The target is demethylmenaquinone methyltransferase from Bacillales.

Target sequence: MSQEELDQQSKLEKVHNVFEKVSPGYDKMNAVISFQLHKGWRKETMDDMMIVQGAKALDVCCGTADWTLSMAEAVGEEGEVIGFDFSANMLAEGQKKVDASSFENITLIEGNAMELPFEDNSFDYVTIGFGLRNVPDYLTVLKEINRVLKPGGLFACLETSQPTLPVYRQLYFGYFKYVMPLFGRVFAKSYKEYAWLNDSTRLFPDKERLAQLLVKAGFVAVTYKSFSGGAAATHMGVKKS

Starting minibinder: SMKSVVEKLLKKVGIEYEEVPYGVIFNLSKEKRLKLIEEFDALSEEERKDIEEVKDIKNPQMKIMSAIEKVLEEERQ

Folding the sequences together gives this model.
């Protein structure tokens, strides 16, 4: 096994362990840490996607299925949504939400985004929200997403981003370095895992670099925009026909 | 040239773009997306006769952006 393969396997195991430990408190922690901002960011992204009823959609790194539920509403009863995540504990929490809903067109599947268990050209839409930063190899996952999209299909990515303005950058990194780990200690008793999530956000490519990765993965019409002073960004791209 | 038409369109709307080895990257806002559709539809038949839209793309803004990207890429060859 090459050193690169060993490094990717180690990162994957660490990501899996972190999400298994934080899953029961994830939604509450998101509300505290993010101040409910990511709900608004997701809504704006969904508006931009202009999802067609009857479509087949995949929510990669779906976590506790919040975006999956939004996708199910958008595609309607004649559509289909698959939520896909590495963490069984996250999916168990997501399944509780799905069971409590009226939707009958959602399937949650456990698996590795580095090797999506779907055929080429299967989905009209693929989303990934706040999960790409944690995968071992960004380009590999993006190429898999491109593979499973139909020609002309739409990919949308919503992630935290490094702020571009110096003042906001200092506040942003100060918040992640000193504040977010304290919340993890209080809620999840998994301080190490929350601190690791904070470091992963700092290592994630900025919005321009991520856009370049989408182009490199084969997407066309690659677009992005920033939210909240650059604290988050949406990227969109289309599979080449 | 068609590149000149597309560049004037993007400048009028206020869309920034960057050409990279394998494609083009666009920096968009919600307001710029809506204005892009308006200004693209306002182009004369002569101005857009060689701009090919991809019918597989259902999203209106992305359909236009894909067509613009094709023009920009063809001029790079």
């Amino acid at each position: 096994m090459s050193q690169e393969e060993l490094d990717q396997q180690s990162k994957l195991e660490k990501v899996h362990n972190v999400f298994e430990k934080v899953s029961p408190g994830y939604d509450k922690m998101n509300a505290v840490i993010s101040f409910q901002l990511h709900k608004g960011w997701r809504k704006e992204t969904m508006d931009d996607m202009m999802i067609v009823q009857g479509a087949k959609a995949l929510d990669v790194c779906c976590g506790t299925a919040d975006w999956t539920l939004s996708m199910a509403e958008a595609v309607g009863e004649e559509g289909e949504v698959i939520g896909f995540d590495f963490s069984a504990n996250m999916l168990a929490e997501g399944q509780k939400k799905v069971d409590a809903s009226s939707f009958e067109n959602i399937t949650l599947i456990e698996g590795n985004a580095m090797e999506l268990p779907f055929e080429d050209n299967s989905f009209d839409y693929v989303t990934i929200g706040f999960g790409l930063r944690n995968v071992p190899d960004y380009l590999t996952v993006l190429k898999e997403i491109n593979r499973v999209l139909k020609p002309g299909g739409l990919f949308a990515c919503l992630e935290t981003s490094q702020p571009t303005l110096p003042v906001y950058r200092q506040l942003y990194f100060g918040y992640f370095k000193y504040v977010m780990p304290l919340f993890g200690r209080v809620f999840a008793k998994s301080y190490k895992e929350y601190a690791w999530l904070n470091d992963s956000t700092r290592l994630f490519p900025d919005k321009e670099r991520l856009a370049q990765l989408l182009v490199k993965a084969g997407f066309v019409a690659v677009t992005y925009k920033s939210f909240s002073g650059g604290a988050a960004a949406t990227h969109m791209g289309v599979k080449k026909s | 040239s068609m590149k000149s038409v597309v560049e004037k369109l993007l400048k009028k709307v206020g869309i920034e773009y960057e050409e990279v080895p394998y494609g083009v990257i666009f920096n968009l806002s919600k307001e710029k997306r809506l204005k892009l559709i308006e200004e693209f539809d306002a182009l004369s038949e002569e101005e857009r006769k060689d701009i090919e839209e991809v019918k597989d793309i259902k999203n209106p803004q992305m359909k236009i952006m894909s067509a613009i990207e094709k023009v920009l890429e063809e001029e790079r060859q």

All structures and effects on binding described here come from computation, not from experiment.

The first variant, Glu18Arg/Tyr22Ile/Glu69Arg, is predicted to diminish binding severely. Binder residues 18 and 22 only graze the target, whereas helical Glu69 rests on target Val220 and hydrogen-bonds to the backbone of Ala221. Arginine cannot accept a hydrogen bond as a carboxylate can, which may matter, but the variant has no reliable modelled pose in which to check.

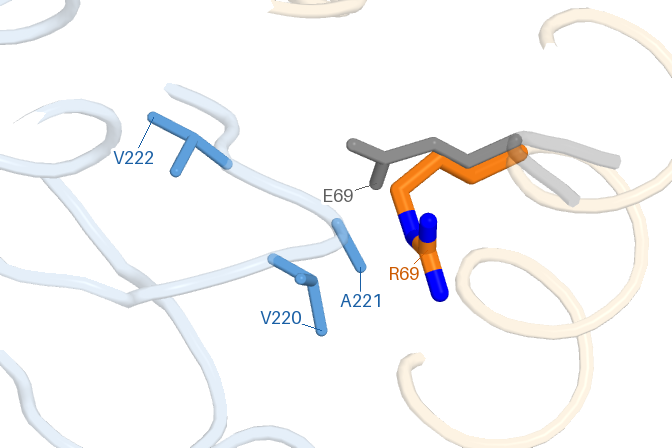
Glu69Arg beside target Val220, Ala221 and Val222, with the old side chain gray, the new one orange and target residues blue. In every panel, a dashed line is a polar contact in that particular model; a bond that most other predictions lack is treated as absent in the text.

Phe26His/Asn59Arg/Pro60Ala also comes out far behind the starting design in the prediction, with no dependable placement. The binder's Phe26 lies in a strand paired with target Val222 and Tyr224, and covers Ala221 and Thr223. Its Asn59 hydrogen-bonds to the backbone of target Asp48 and Met49, while its Pro60 leans on Met50. A more polar ring, a bulky cation and a less rigid residue could each disturb these contacts.

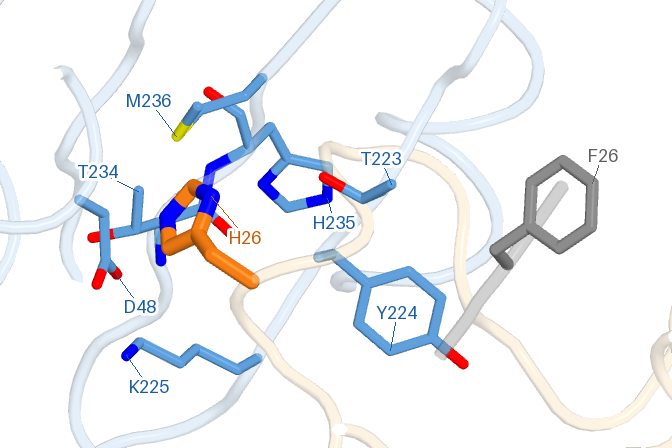
Phe26His laid onto the earlier design's pose, near target Thr223, Tyr224 and Lys225.

With Lys58Pro/Asn59Glu/Met62Gly, predicted affinity falls steeply and the pose is again uncertain. The binder's helical Met62 normally fills a largely nonpolar patch formed by target Leu154, Ala221, Met236, Gly237 and Val238. Glycine would leave it empty and weaken the helix. In the preceding binder loop, glutamate cannot donate Asn59's hydrogen bonds, and proline restricts a position that only brushes target Val52.

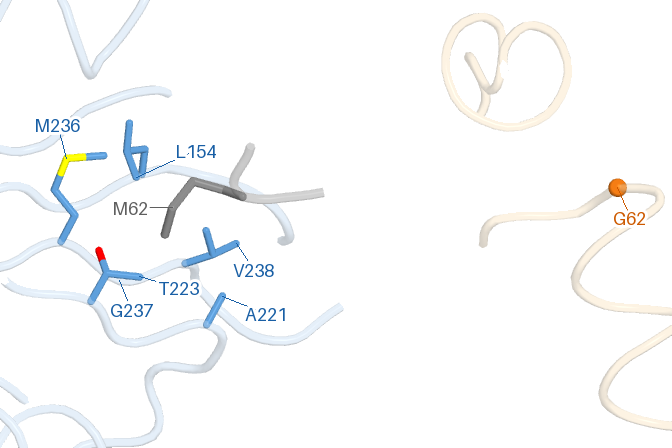
Met62Gly laid onto the earlier design's pose, facing target Leu154, Ala221, Met236 and Val238.

Phe26Tyr/Leu28Ile/Asn59Ser is expected to hurt badly. Binder residues 26 and 28 keep their packing and backbone bonds to the target strand. The shorter Ser59, however, bonds to target Asp48 but no longer to Met49, and binder Asp56 loses its hydrogen bond to target Ser241. Binder Ile57 and Lys58 pick up packing on target Gly152 and Val52, so the loop may have shifted, although the contacts scarcely explain so large a loss.

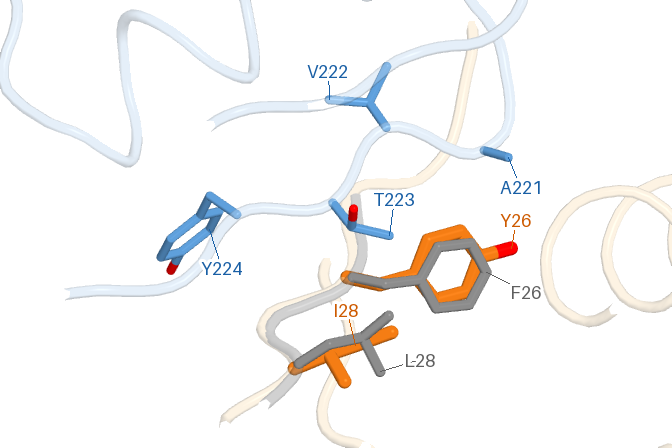
Phe26Tyr and Leu28Ile along target Ala221 to Tyr224.

Arg33Tyr/Ser66Asp/Glu69Lys is predicted to be very damaging and yields no trustworthy pose. Binder residues 33 and 66 make only marginal contact beforehand, but aspartate at 66 would bring a charge close to the nonpolar target residues Val220 and Ala221. Lysine at 69, like arginine, cannot accept a hydrogen bond from the target backbone.

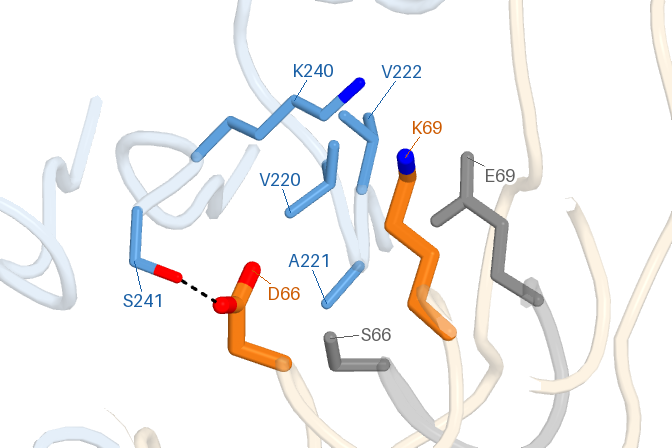
Glu69Lys and Ser66Asp near target Val220, Ala221 and Val222.

Tyr22Gly/Asn27Glu/Glu69Gln is predicted to boost binding and becomes the incumbent, the design on which further changes are made. The binder's Gln69 preserves the hydrogen bond to target Ala221 without carrying a charge, though it packs less on Val220 in this model. Binder Glu27 lies against target Tyr224 as asparagine did, and loop residue 22 still only skims target Val215. No new contact accounts for the gain.

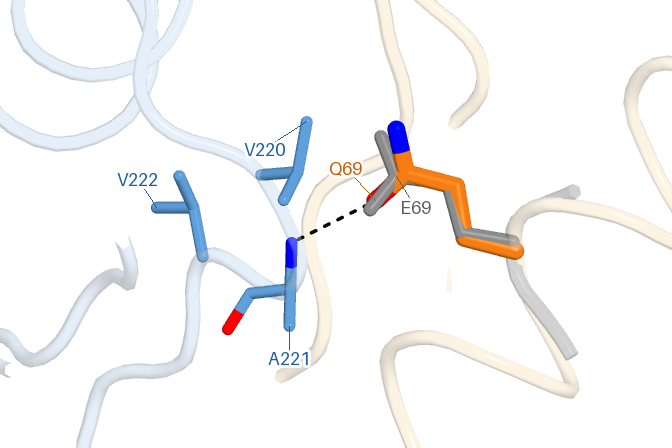
Glu69Gln beside target Val220, Ala221 and Val222.

Predicted affinity falls with Asn59Gln/Gln69Ser. The longer binder Gln59 reaches target Leu154 and still bonds to Met49, but releases Asp48, while Ser69 appears too short to bond to target Ala221. Binder Gln61 takes up a bond to the Asp48 backbone and binder Met65 packs on target Thr223, apparently without making up the difference. Side-chain length seems to matter when the partner is a fixed backbone group.

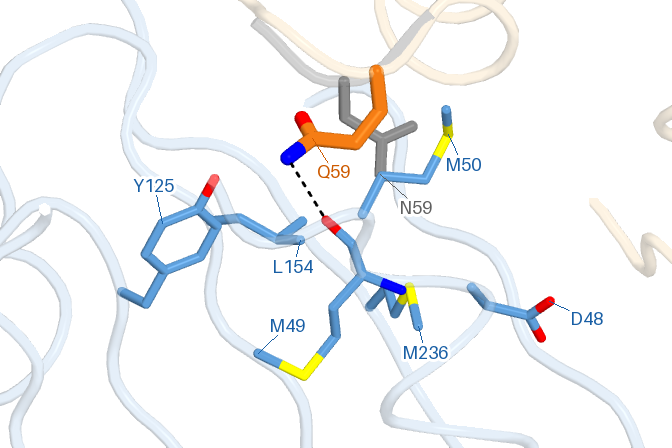
Asn59Gln near target Asp48, Met49 and Leu154.

Leu28Phe/Asp56Gln/Gln69Arg trails the incumbent by a wide margin in the prediction. Binder Phe28 retains the backbone bond to target Tyr224 but loses leucine's packing on Thr223, so a larger side chain here gives less contact. Binder Gln56 still bonds to target Ser241. Arg69 rests on target Val220 without bonding to Ala221, consistent with the earlier suspicion about cations at this binder position.

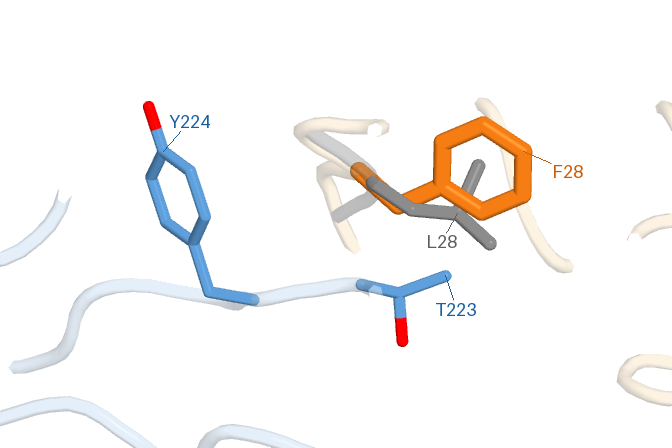
Leu28Phe beside target Thr223 and Tyr224.

Arg33Ile/Ile57Val/Gln61Tyr is predicted to be advantageous and replaces the incumbent. Binder Gln61 hardly meets the target, but tyrosine at this helical position packs on target Asp48 and Met50 and hydrogen-bonds to the Asp48 backbone. A ring tipped with a hydroxyl suits such a mixed surface and plausibly outweighs the loss of the salt bridge that binder Arg33 makes with Asp48 in the previous incumbent. Binder Val57 keeps contact with target Val238, and binder Met62 now also reaches target Thr223.

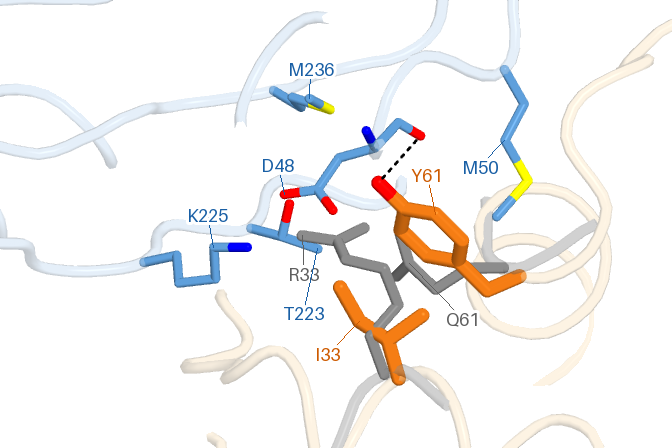
Gln61Tyr and Arg33Ile near target Asp48, Met50 and Lys225.

Gly22Tyr/Leu28Asp/Asp56Leu is predicted to diminish binding sharply, leaving no credible pose. Tyr22 merely restores the starting binder residue, so the other changes are likelier causes. Aspartate puts a charge where leucine covers target Thr223, and leucine at 56 cannot hydrogen-bond to target Ser241. Each reverses the chemistry of an existing contact.

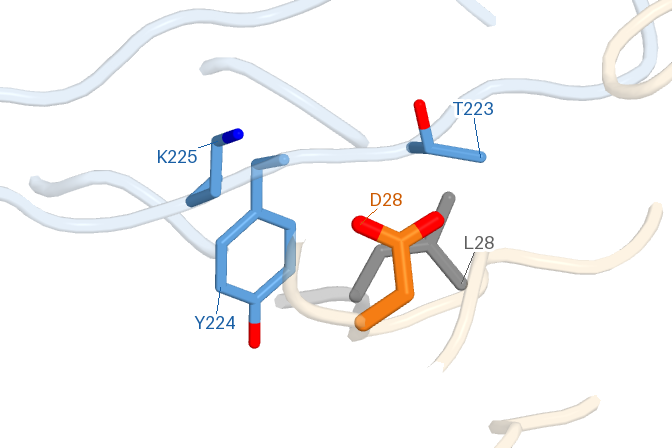
Leu28Asp near target Thr223, Tyr224 and Lys225.

Met65Leu/Ser66Ala comes out ahead in the prediction and is carried forward. Both binder residues touch the target only lightly around Ala221, before and after, and binder Phe26 even loses its packing on target Thr223. The contacts therefore do not explain the gain. Alanine favors helices more than serine does and leucine is less flexible than methionine, so the pair may steady the helix bearing binder Tyr61, Met62 and Gln69.

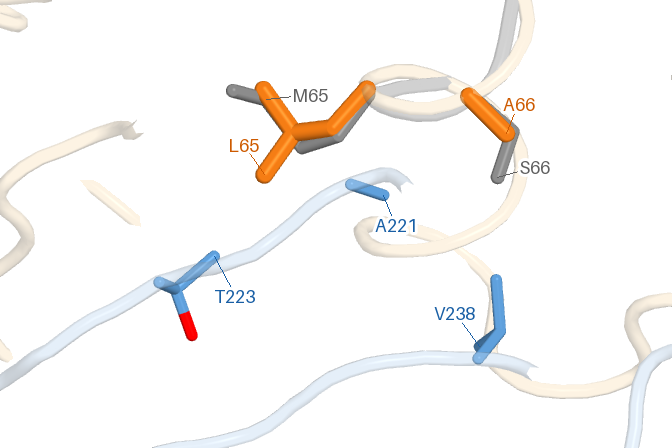
Met65Leu and Ser66Ala facing target Ala221, Thr223 and Val238.

Ile25Asp/Met62Ile/Leu65Tyr is expected to hurt greatly, and its placement is unresolved. The binder's strand residue Ile25 nestles between target Tyr224 and the helix carrying Ala211, Gln212 and Val215, where burying an aspartate would be costly. Branched isoleucine at 62 lacks methionine's reach, and tyrosine at 65 may crowd the target strand.

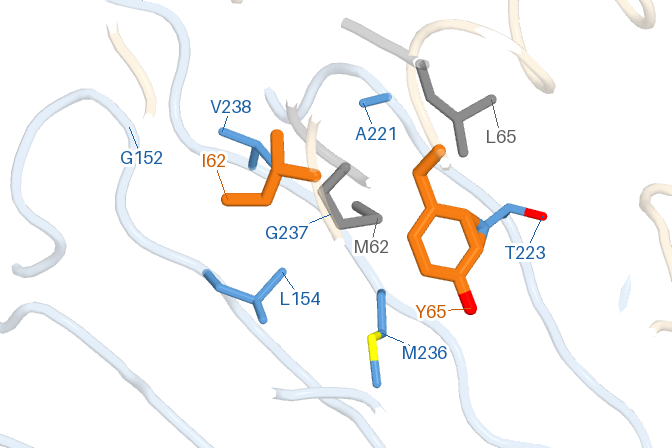
Met62Ile and Leu65Tyr near target Leu154, Ala221, Thr223 and Val238.

Glu27Val/Leu28Ile/Met62Phe is predicted to be damaging. Binder residues 27 and 28 maintain their contacts with target Tyr224 and Thr223. Phe62 still meets target Leu154, Thr223, Met236 and Val238, but misses Ala221 and Gly237. A rigid ring may follow this surface less closely than methionine does, although Ile28, also present in an earlier unfavorable variant, could share the blame.

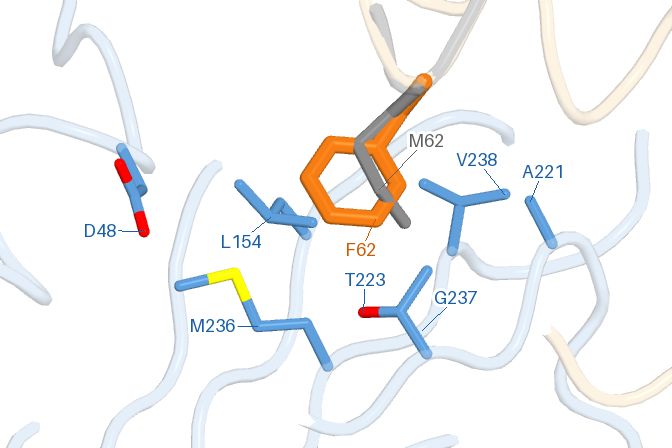
Met62Phe against target Leu154, Thr223, Met236 and Val238.

Predicted affinity also drops with Leu28Arg/Lys30Leu/Lys58Met. Binder Arg28 gains a salt bridge to target Asp48, hydrogen bonds to Thr223 and Thr234, and packing on Lys225 and Met236, but its charge sits close to that of Lys225. Binder Met58 extends from target Val52 to Asp124 and Tyr125, while Leu30 stays peripheral. Meanwhile binder Tyr61 loses its hold on target Asp48 and Met50. New contacts seem a poor bargain when they come with repulsion and the loss of established ones.

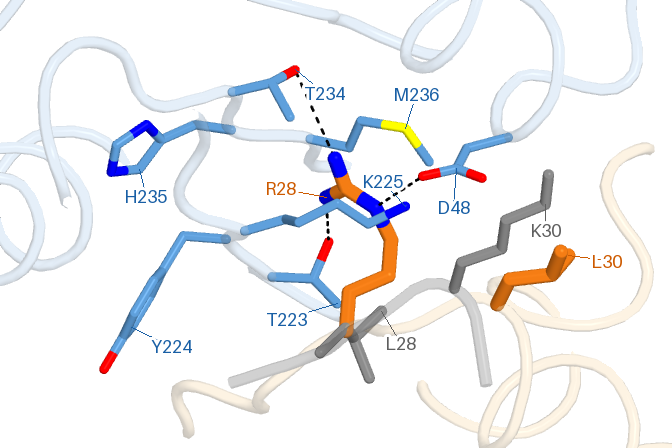
Leu28Arg and Lys30Leu near target Asp48, Thr223, Lys225 and Thr234.

Glu18Lys/Gln69Asp is predicted to be tolerated, with no clear difference, so the incumbent stays. Binder Lys18 forms a salt bridge with target Glu208. Binder Asp69 keeps the bond to the target's Ala221 backbone but gives up the packing on Val220 that Gln69 has in the incumbent, and binder Ile25 slips off target Val215. Gains and losses may cancel.

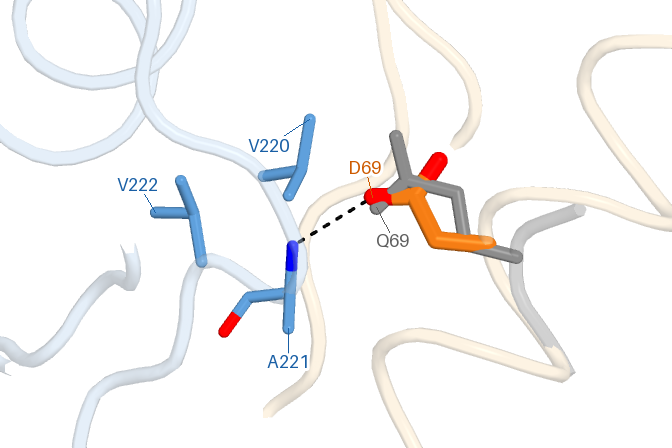
Gln69Asp beside target Val220, Ala221 and Val222.

Glu27Tyr/Asp56Ala/Tyr61Glu comes out behind in the prediction. Binder Tyr27 packs on target Tyr224 as glutamate does, but Ala56 cannot bond to target Ser241. Glu61 surrenders tyrosine's packing and hydrogen bond and barely reaches target Asp48, whose charge would repel it. Binder Glu18 also lies near the like-charged target Glu208. The result fits a useful role for Tyr61 without isolating it.

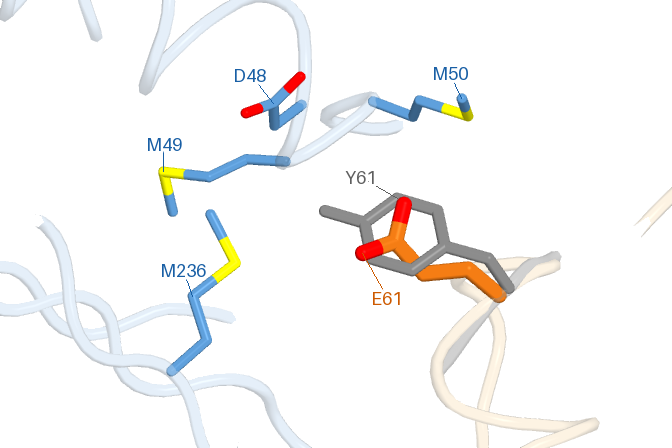
Tyr61Glu near target Asp48, Met49 and Met50.

The best design overall carries Tyr22Gly/Asn27Glu/Arg33Ile/Ile57Val/Gln61Tyr/Met65Leu/Ser66Ala/Glu69Gln. It has a confidently modelled interface and is predicted to bind far better than the start.

Final sequence: SMKSVVEKLLKKVGIEYEEVPGGVIFELSKEKILKLIEEFDALSEEERKDIEEVKDVKNPYMKILAAIQKVLEEERQ

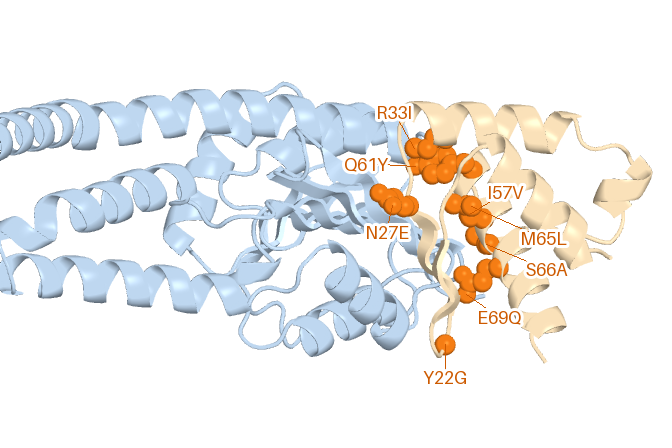
The final complex, with the target pale blue, the binder pale orange and side chains that differ from the start as orange spheres.

The predictions favor a binder that pairs backbone to backbone with target Val222 and Tyr224 through positions 26 and 28, and covers the surrounding surface with Ile25, Phe26 and Leu28. They favor flexible, nonpolar methionine at 62 for the target patch around Leu154, Met236 and Val238, supported by a small hydrophobe at 57 and by leucine and alanine at 65 and 66. Against the target's Asp48 to Met50 stretch, the preferred binder residues are Asn59 as a short hydrogen-bond donor, Pro60 for packing and Tyr61 for both roles. Binder Asp56 suits target Ser241, and position 69 appears to need an acceptor that reaches the target's Ala221 backbone, such as glutamine or aspartate.

The predictions argue against cations at binder position 69, charges at 25 or 28, an acid at 61, and replacing Leu28, Asn59 or Met62 even with similar residues. Because every variant combines changes, these preferences are inferences from recurring patterns rather than effects established one residue at a time.